Nanobody variants against pyridoxine/pyridoxamine 5'-phosphate oxidase

Target, pyridoxine/pyridoxamine 5'-phosphate oxidase: MTELHARPLLERDADPDPLRQFAAWFEAARAAGLRAPEATALATATPDGTPSVRMVLLKGFDEDGFVFYTGYGSRKALELEANPRAALLLHWDALGRQVRIEGGVTRASREESEAYFRTRPRGSRIGAWASRQSEPIAGRDELERRRDEVERSHADEEVPVPPSWGGYRLAAGHYEFWQHREDRLHDRLAYTRSESGWSMVRLSP

Starting nanobody, numbered sequentially along the chain: QLQLVESGGGLVQAGGSMRLSCAASRNLPLISMGWHRQAPGKQRELVAKIYDEVTYYADSVKGRFTISRDNTKNTVYLQMNSLKVEDTAVYYCAAHDLKRGIDYWGQGTQVTVSS

In silico complex, binder last:
Amino acid sequence: MTELHARPLLERDADPDPLRQFAAWFEAARAAGLRAPEATALATATPDGTPSVRMVLLKGFDEDGFVFYTGYGSRKALELEANPRAALLLHWDALGRQVRIEGGVTRASREESEAYFRTRPRGSRIGAWASRQSEPIAGRDELERRRDEVERSHADEEVPVPPSWGGYRLAAGHYEFWQHREDRLHDRLAYTRSESGWSMVRLSP
Amino acid sequence: QLQLVESGGGLVQAGGSMRLSCAASRNLPLISMGWHRQAPGKQRELVAKIYDEVTYYADSVKGRFTISRDNTKNTVYLQMNSLKVEDTAVYYCAAHDLKRGIDYWGQGTQVTVSS
Repeated sequence: MTELHARPLLERDADPDPLRQFAAWFEAARAAGLRAPEATALATATPDGTPSVRMVLLKGFDEDGFVFYTGYGSRKALELEANPRAALLLHWDALGRQVRIEGGVTRASREESEAYFRTRPRGSRIGAWASRQSEPIAGRDELERRRDEVERSHADEEVPVPPSWGGYRLAAGHYEFWQHREDRLHDRLAYTRSESGWSMVRLSP
Repeated sequence: QLQLVESGGGLVQAGGSMRLSCAASRNLPLISMGWHRQAPGKQRELVAKIYDEVTYYADSVKGRFTISRDNTKNTVYLQMNSLKVEDTAVYYCAAHDLKRGIDYWGQGTQVTVSS
């Protein structure tokens, strides 16, 4: 790809709208052929501050926020329901890039969650019913038995979205764009939401 | 659903030029559009992509191909100059809806470059 090498991240070249800046970097990662550029580390914490982190897949984004889907009984979901703040980290190593996004989290609507669920392969839809994500289970055999049972109960019909499954939306209040540069003098541009839009500053590496 | 309709393919002699068009059935706000190609016996590869005013090109076509977009007609164009026999492939229009994380593909148009 003709523009894959480290390009400086300069204030005058950065988009004043961090969503557009993010979209441009996301599309550059897709154009570079990175495997799963939508893969994102999601950090959550209990109300007393005990952190946890795991990978999720970013399923879309717009001015209202960044969306991922999960089981509502999972550890990440329980933490978000009790403490609705999160951070995302996207790492596009082949381009020398990282993006951090922080903000408040709400559930996506049931309509949005249902619409997305219907786009998933049938096996994934059945898996969403068969698995109580993050809960202990006796073994692989029990998981497969649950999957078979769900498949039989919906053999010739559409698999509906489970009530215990859906989306979360992170409403961004802060972005940081990070570009690798030689001698560890990396470019770091941080955007913070303000009442009139976004303010942007350079951070020391 | 978004539909993508390609036009402009066909036969052309090496060194010649050709323009492909891809019309999208509607305008989506956060969308990137572009072209991929698949030569016989090869994997499908990205040729060019445009998001907003930012463009990307495969190394093999840089300097010879230009992608452009007419937002009033929801149409993206691929101008292909200095064509080589190696450019022979089925060219597919593609779009990515960034809001929903969904890819859309056209049916493809054949480009054949003869020497």

All structures and binding effects here are computed rather than measured, and may be mistaken.

1. Y56Q/A58I, in CDR2, is strongly disfavored by the calculation relative to the start. Binder Y56 lies against target E27, A28 and A31 and hydrogen-bonds to the backbone of A24, whereas binder A58 has no steady contact. The variant cannot be placed reliably on the target. Losing a broad ring from the helix's small alanines is the likelier cause, although the mutations are not tested separately.

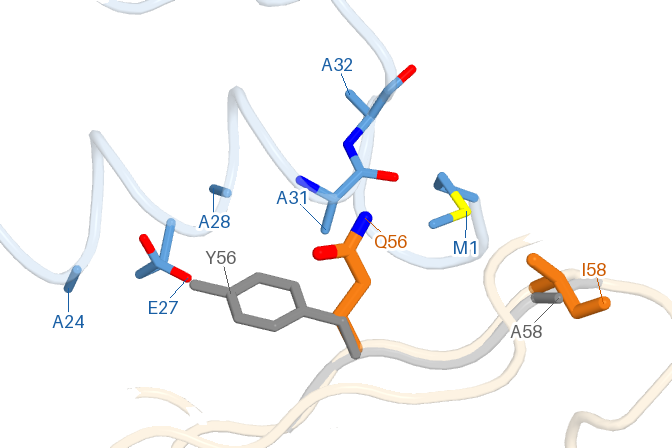
Y56Q/A58I laid onto the earlier pose, with old side chains gray, new ones orange, and target residues, including A24, E27, A28 and A31, blue. These views use one predicted model apiece and draw its polar contacts as dashes; the description keeps to bonds found in a majority of the models.

2. L98F/K99R, in CDR3, underperforms the start in silico by a wide margin. Binder L98 nestles against target F26, E27 and F61, binder K99 forms a salt bridge with target D62, and both make backbone hydrogen bonds with F61. The mutations preserve hydrophobicity and charge while adding bulk, but no dependable model shows which is at fault.

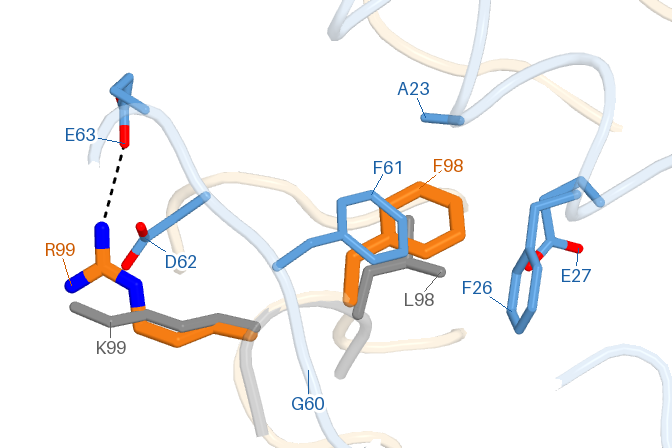
L98F/K99R beside target F26, E27, F61 and D62.

3. The calculation heavily disfavors S32T/Y51D, which spans CDR1 and CDR2. In the start, binder S32 hydrogen-bonds to target E27, and binder Y51 covers A23 and E27. The new contacts are uncertain, but aspartate at 51 would remove that cover and put a negative charge beside the glutamate.

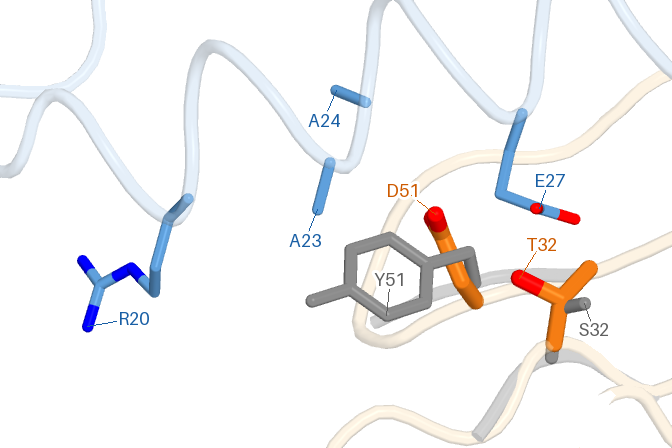
S32T/Y51D superimposed on the earlier pose, near target R20, A23, A24 and E27.

4. S32V/K99R greatly underperforms the start in silico, and its position on the target is unresolved. Valine lacks the hydroxyl that binder S32 offers to target E27, while arginine could in principle still pair with target D62. K99R has now appeared in two poor variants, which makes it suspect without isolating its effect.

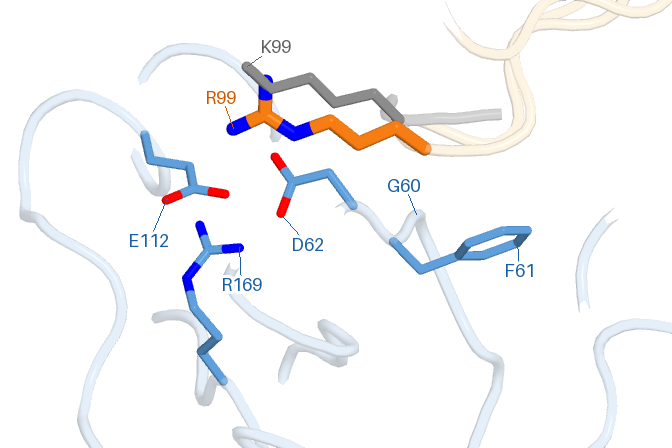
K99R on the earlier pose, with target G60, F61 and D62.

5. S32W/Y56I is sharply disfavored by the calculation. Tryptophan puts a large ring where a small serine meets target E27, and isoleucine cannot reproduce the tyrosine's hydrogen bond to target A24. With no credible complex to inspect, crowding at 32 and lost coverage at 56 both remain plausible.

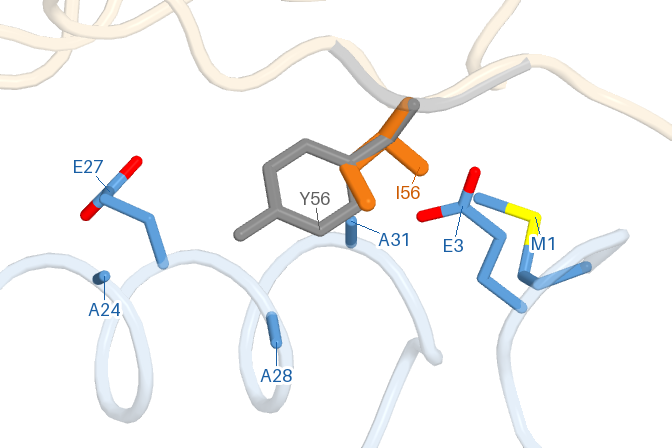
Y56I overlaid on the earlier pose, facing target A24, E27, A28 and A31.

6. With Y57M/L98V, the nanobody markedly underperforms the start in silico. Binder Y57, in CDR2, makes no lasting contact, so suspicion falls on the shorter valine, which may not reach target F26 and F61 as leucine does. The modelled placement is too doubtful to confirm this.

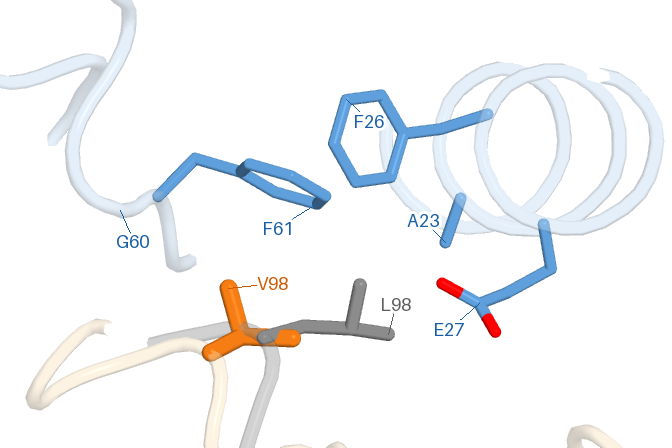
L98V on the earlier pose, among target F26, E27 and F61.

7. Y56L/Y57F is strongly disfavored by the calculation, which settles on no clear binding geometry. Leucine keeps binder position 56 hydrophobic but gives up the flat ring and hydroxyl that meet the target helix. Glutamine, isoleucine and leucine have all fared poorly here, suggesting a preference for tyrosine, though each came with a second mutation.

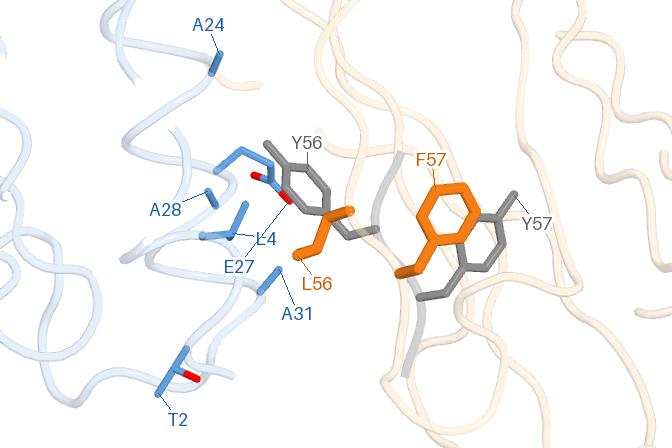
Y56L/Y57F with target T2, L4, A24, E27, A28 and A31.

8. In silico, I31D/L98N underperforms the start by a large margin. Binder I31, in CDR1, has no steady target partner, but a charge there could disturb the loop next to S32. Asparagine at 98 offers target F26 and F61 less nonpolar surface than leucine. Without a trustworthy pose, neither mutation can be singled out.

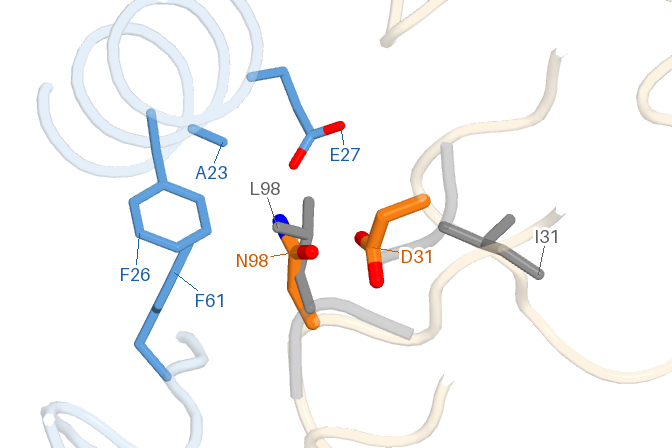
I31D/L98N superimposed on the earlier pose, near target A23, F26, E27 and F61.

9. The calculation disfavors Y51K/Y57H, plainly though less severely than the preceding variants. Lysine removes the binder ring that rests on target A23 and E27. Its positive charge may suit E27 better than the aspartate of trial 3, but the new contacts cannot be assigned with confidence.

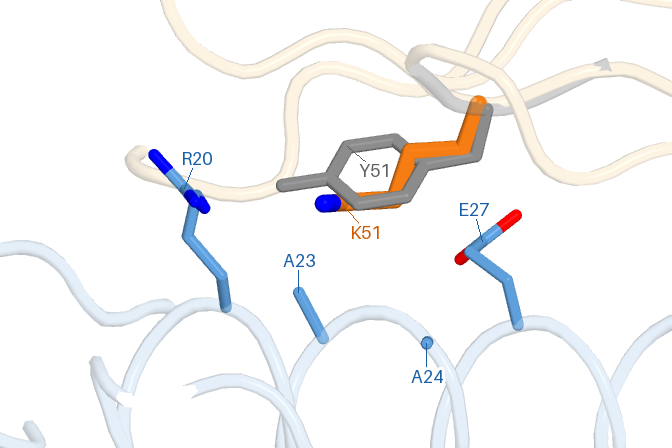
Y51K on the earlier pose, beside target R20, A23, A24 and E27.

10. R100D/D103I, in CDR3, severely underperforms in silico, so the start remains the running best. Binder R100 only grazes target K59 and G60, whereas binder D103 forms a salt bridge with target R30. The variant has no well-defined pose, and the loss of that ion pair is the most direct inference.

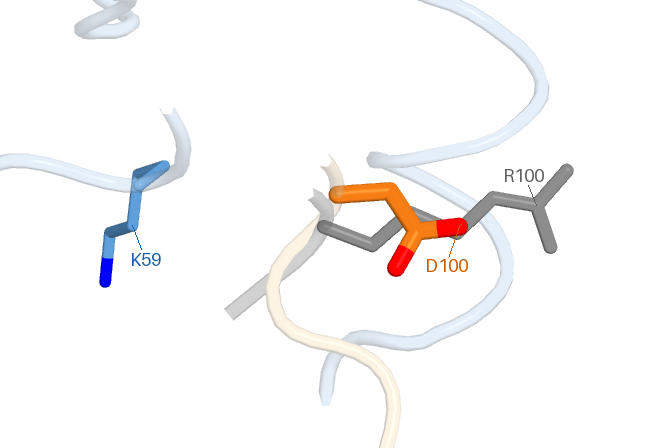
R100D next to target K59.

11. V54D/R100L is favored by the calculation over the start, and both mutations are carried forward. In CDR2, binder V54 has no steady contact and D54 just brushes target A24, while L100 stays at the fringe of target K59. Removing a positive charge near that lysine may help, although binder D52 now approaches the like-charged target D15. These faint contacts do not clearly explain the gain.

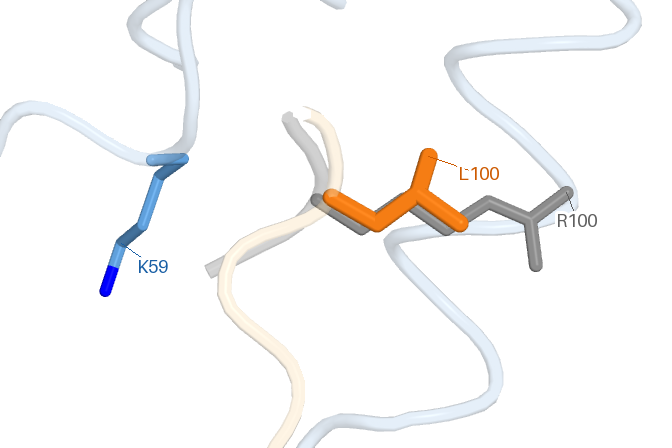
R100L alongside target K59.

12. K49D/D52W, in CDR2, greatly underperforms the new running best in silico. Before mutation, binder K49 pairs with target E27 and touches A31, and binder D52 pairs with target R20. Each also lies near a like charge, target R30 and D15 respectively. The variant cannot be positioned reliably, but losing the salt bridges probably outweighs any relief from repulsion, especially with D49 facing E27.

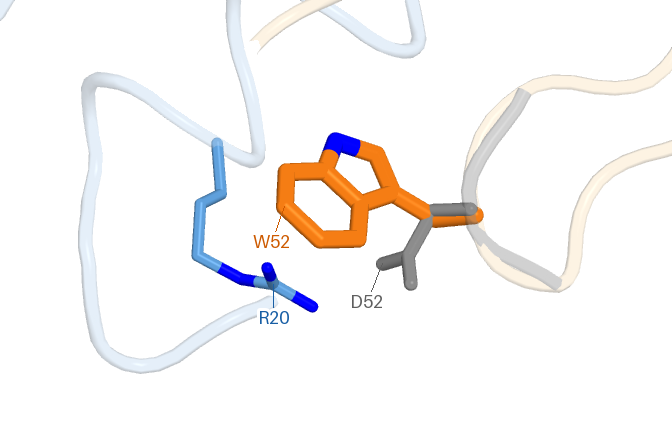
D52W overlaid on the earlier pose, near target R20.

13. P29E/L98F outperforms the trial 11 design in silico and becomes the running best. Binder F98 keeps the leucine's contacts and also reaches target A23. In CDR1, E29 replaces a proline with no steady contact and lies near the like-charged target E63. Elsewhere, binder L46 leaves target A31, and Y56 loses its hydrogen bond to target A24. The wider packing may account for the gain. Since phenylalanine is accommodated here, K99R looks more responsible for trial 2, though the backgrounds differ.

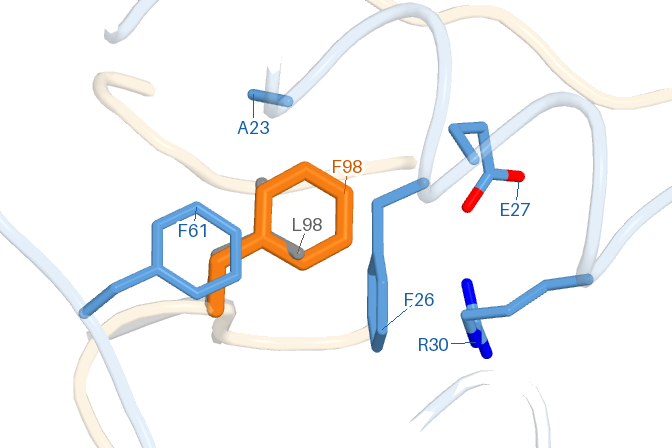
L98F among target A23, F26, E27, R30 and F61.

14. The calculation favors Y51F/F98N over the running best, and both mutations are kept. Binder F51 covers target A23, A24 and E27 as tyrosine does, so the hydroxyl appears dispensable. N98 gives up target A23 but still meets F26 and F61, retains the backbone bond to F61 and adds a hydrogen bond to E27. Binder K49 gains a bond to the E27 backbone, D52 is no longer near target D15, and K99 loses its salt bridge to target D62. Fuller hydrogen bonding around E27 may underlie the improvement. Asparagine alone therefore seems an unlikely cause of the trial 8 result, which may reflect I31D or the earlier background.

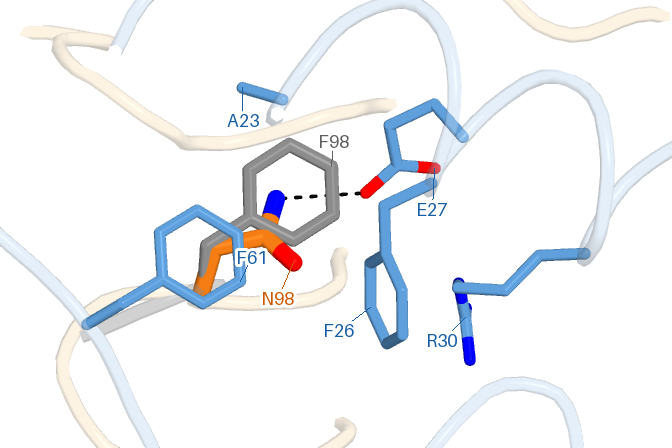
F98N with target A23, F26, E27, R30 and F61.

15. L30D/F51R is heavily disfavored by the calculation against the trial 14 design. Binder L30, in CDR1, leans on target F61 and D62, where an aspartate would probably be repelled. Arginine at 51 trades the ring on the target helix for a flexible, charged chain. No convincing complex emerges, and either mutation could be responsible.

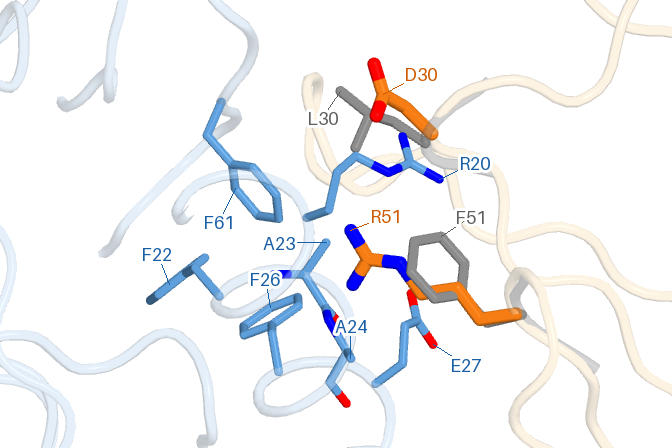
L30D/F51R on the earlier pose, with target R20, A23, A24, E27 and F61.

16. H96L/L100Y, in CDR3, underperforms the running best in silico by a wide margin. Binder H96 both rests against target R30 and hydrogen-bonds to it, a bond that a leucine side chain cannot make. L100 only skims target K59 and G60. The variant's contacts are undetermined, so the histidine is the likelier loss, but the bulkier tyrosine cannot be cleared.

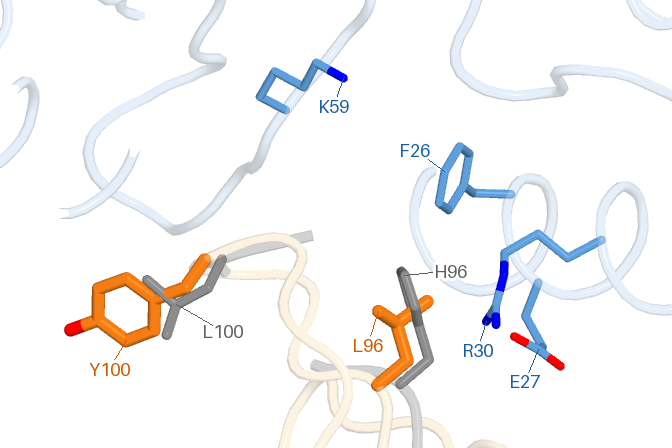
H96L/L100Y beside target F26, E27, R30 and K59.

The best design overall is that of trial 14, which carries P29E/Y51F/V54D/L98N/R100L. It far outperforms the start in silico, and its interface is predicted with confidence.

Its sequence is: QLQLVESGGGLVQAGGSMRLSCAASRNLELISMGWHRQAPGKQRELVAKIFDEDTYYADSVKGRFTISRDNTKNTVYLQMNSLKVEDTAVYYCAAHDNKLGIDYWGQGTQVTVSS

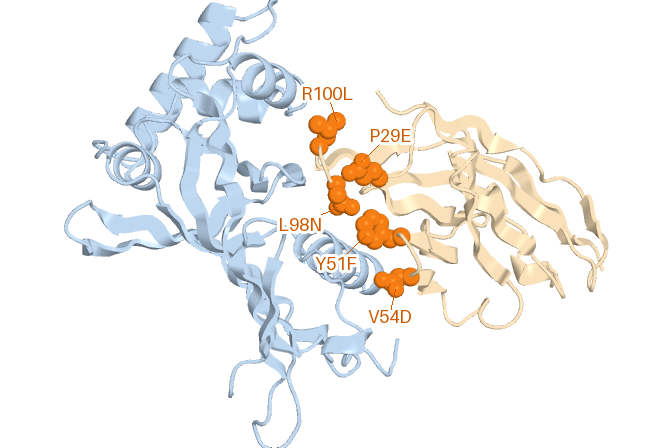
The whole final complex, with the target pale blue, the binder pale orange and the side chains that differ from the start as orange spheres.

The predictions favor a binder that spans the target's helical face from R20 to A31 and its strand from K59 to D62. Along the helix, charged residues call for complementary partners. Target E27 takes a small hydroxyl at binder position 32, a lysine at 49 and, in the best design, an amide at 98, where leucine and phenylalanine also fit. Target R30 is met by binder H96 and D103, and target R20 by binder D52. The helix's alanines leave room for flat aromatic rings: phenylalanine or tyrosine at binder position 51, and tyrosine at 56.

Along the strand, the favored arrangement has the backbones of binder N98 and G101 hydrogen-bonded to target F61 and K59, with binder L30 against F61 and D62, and K99 against D62. The peripheral binder positions 29, 54 and 100 accept glutamate, aspartate and leucine, respectively.

The predictions weigh against nonaromatic residues at binder positions 51 and 56, larger ones at 32, arginine at 99, acids facing target E27 or D62, and removal of the partners of target R30. Because every trial changes two residues, these preferences are inferences from paired mutations.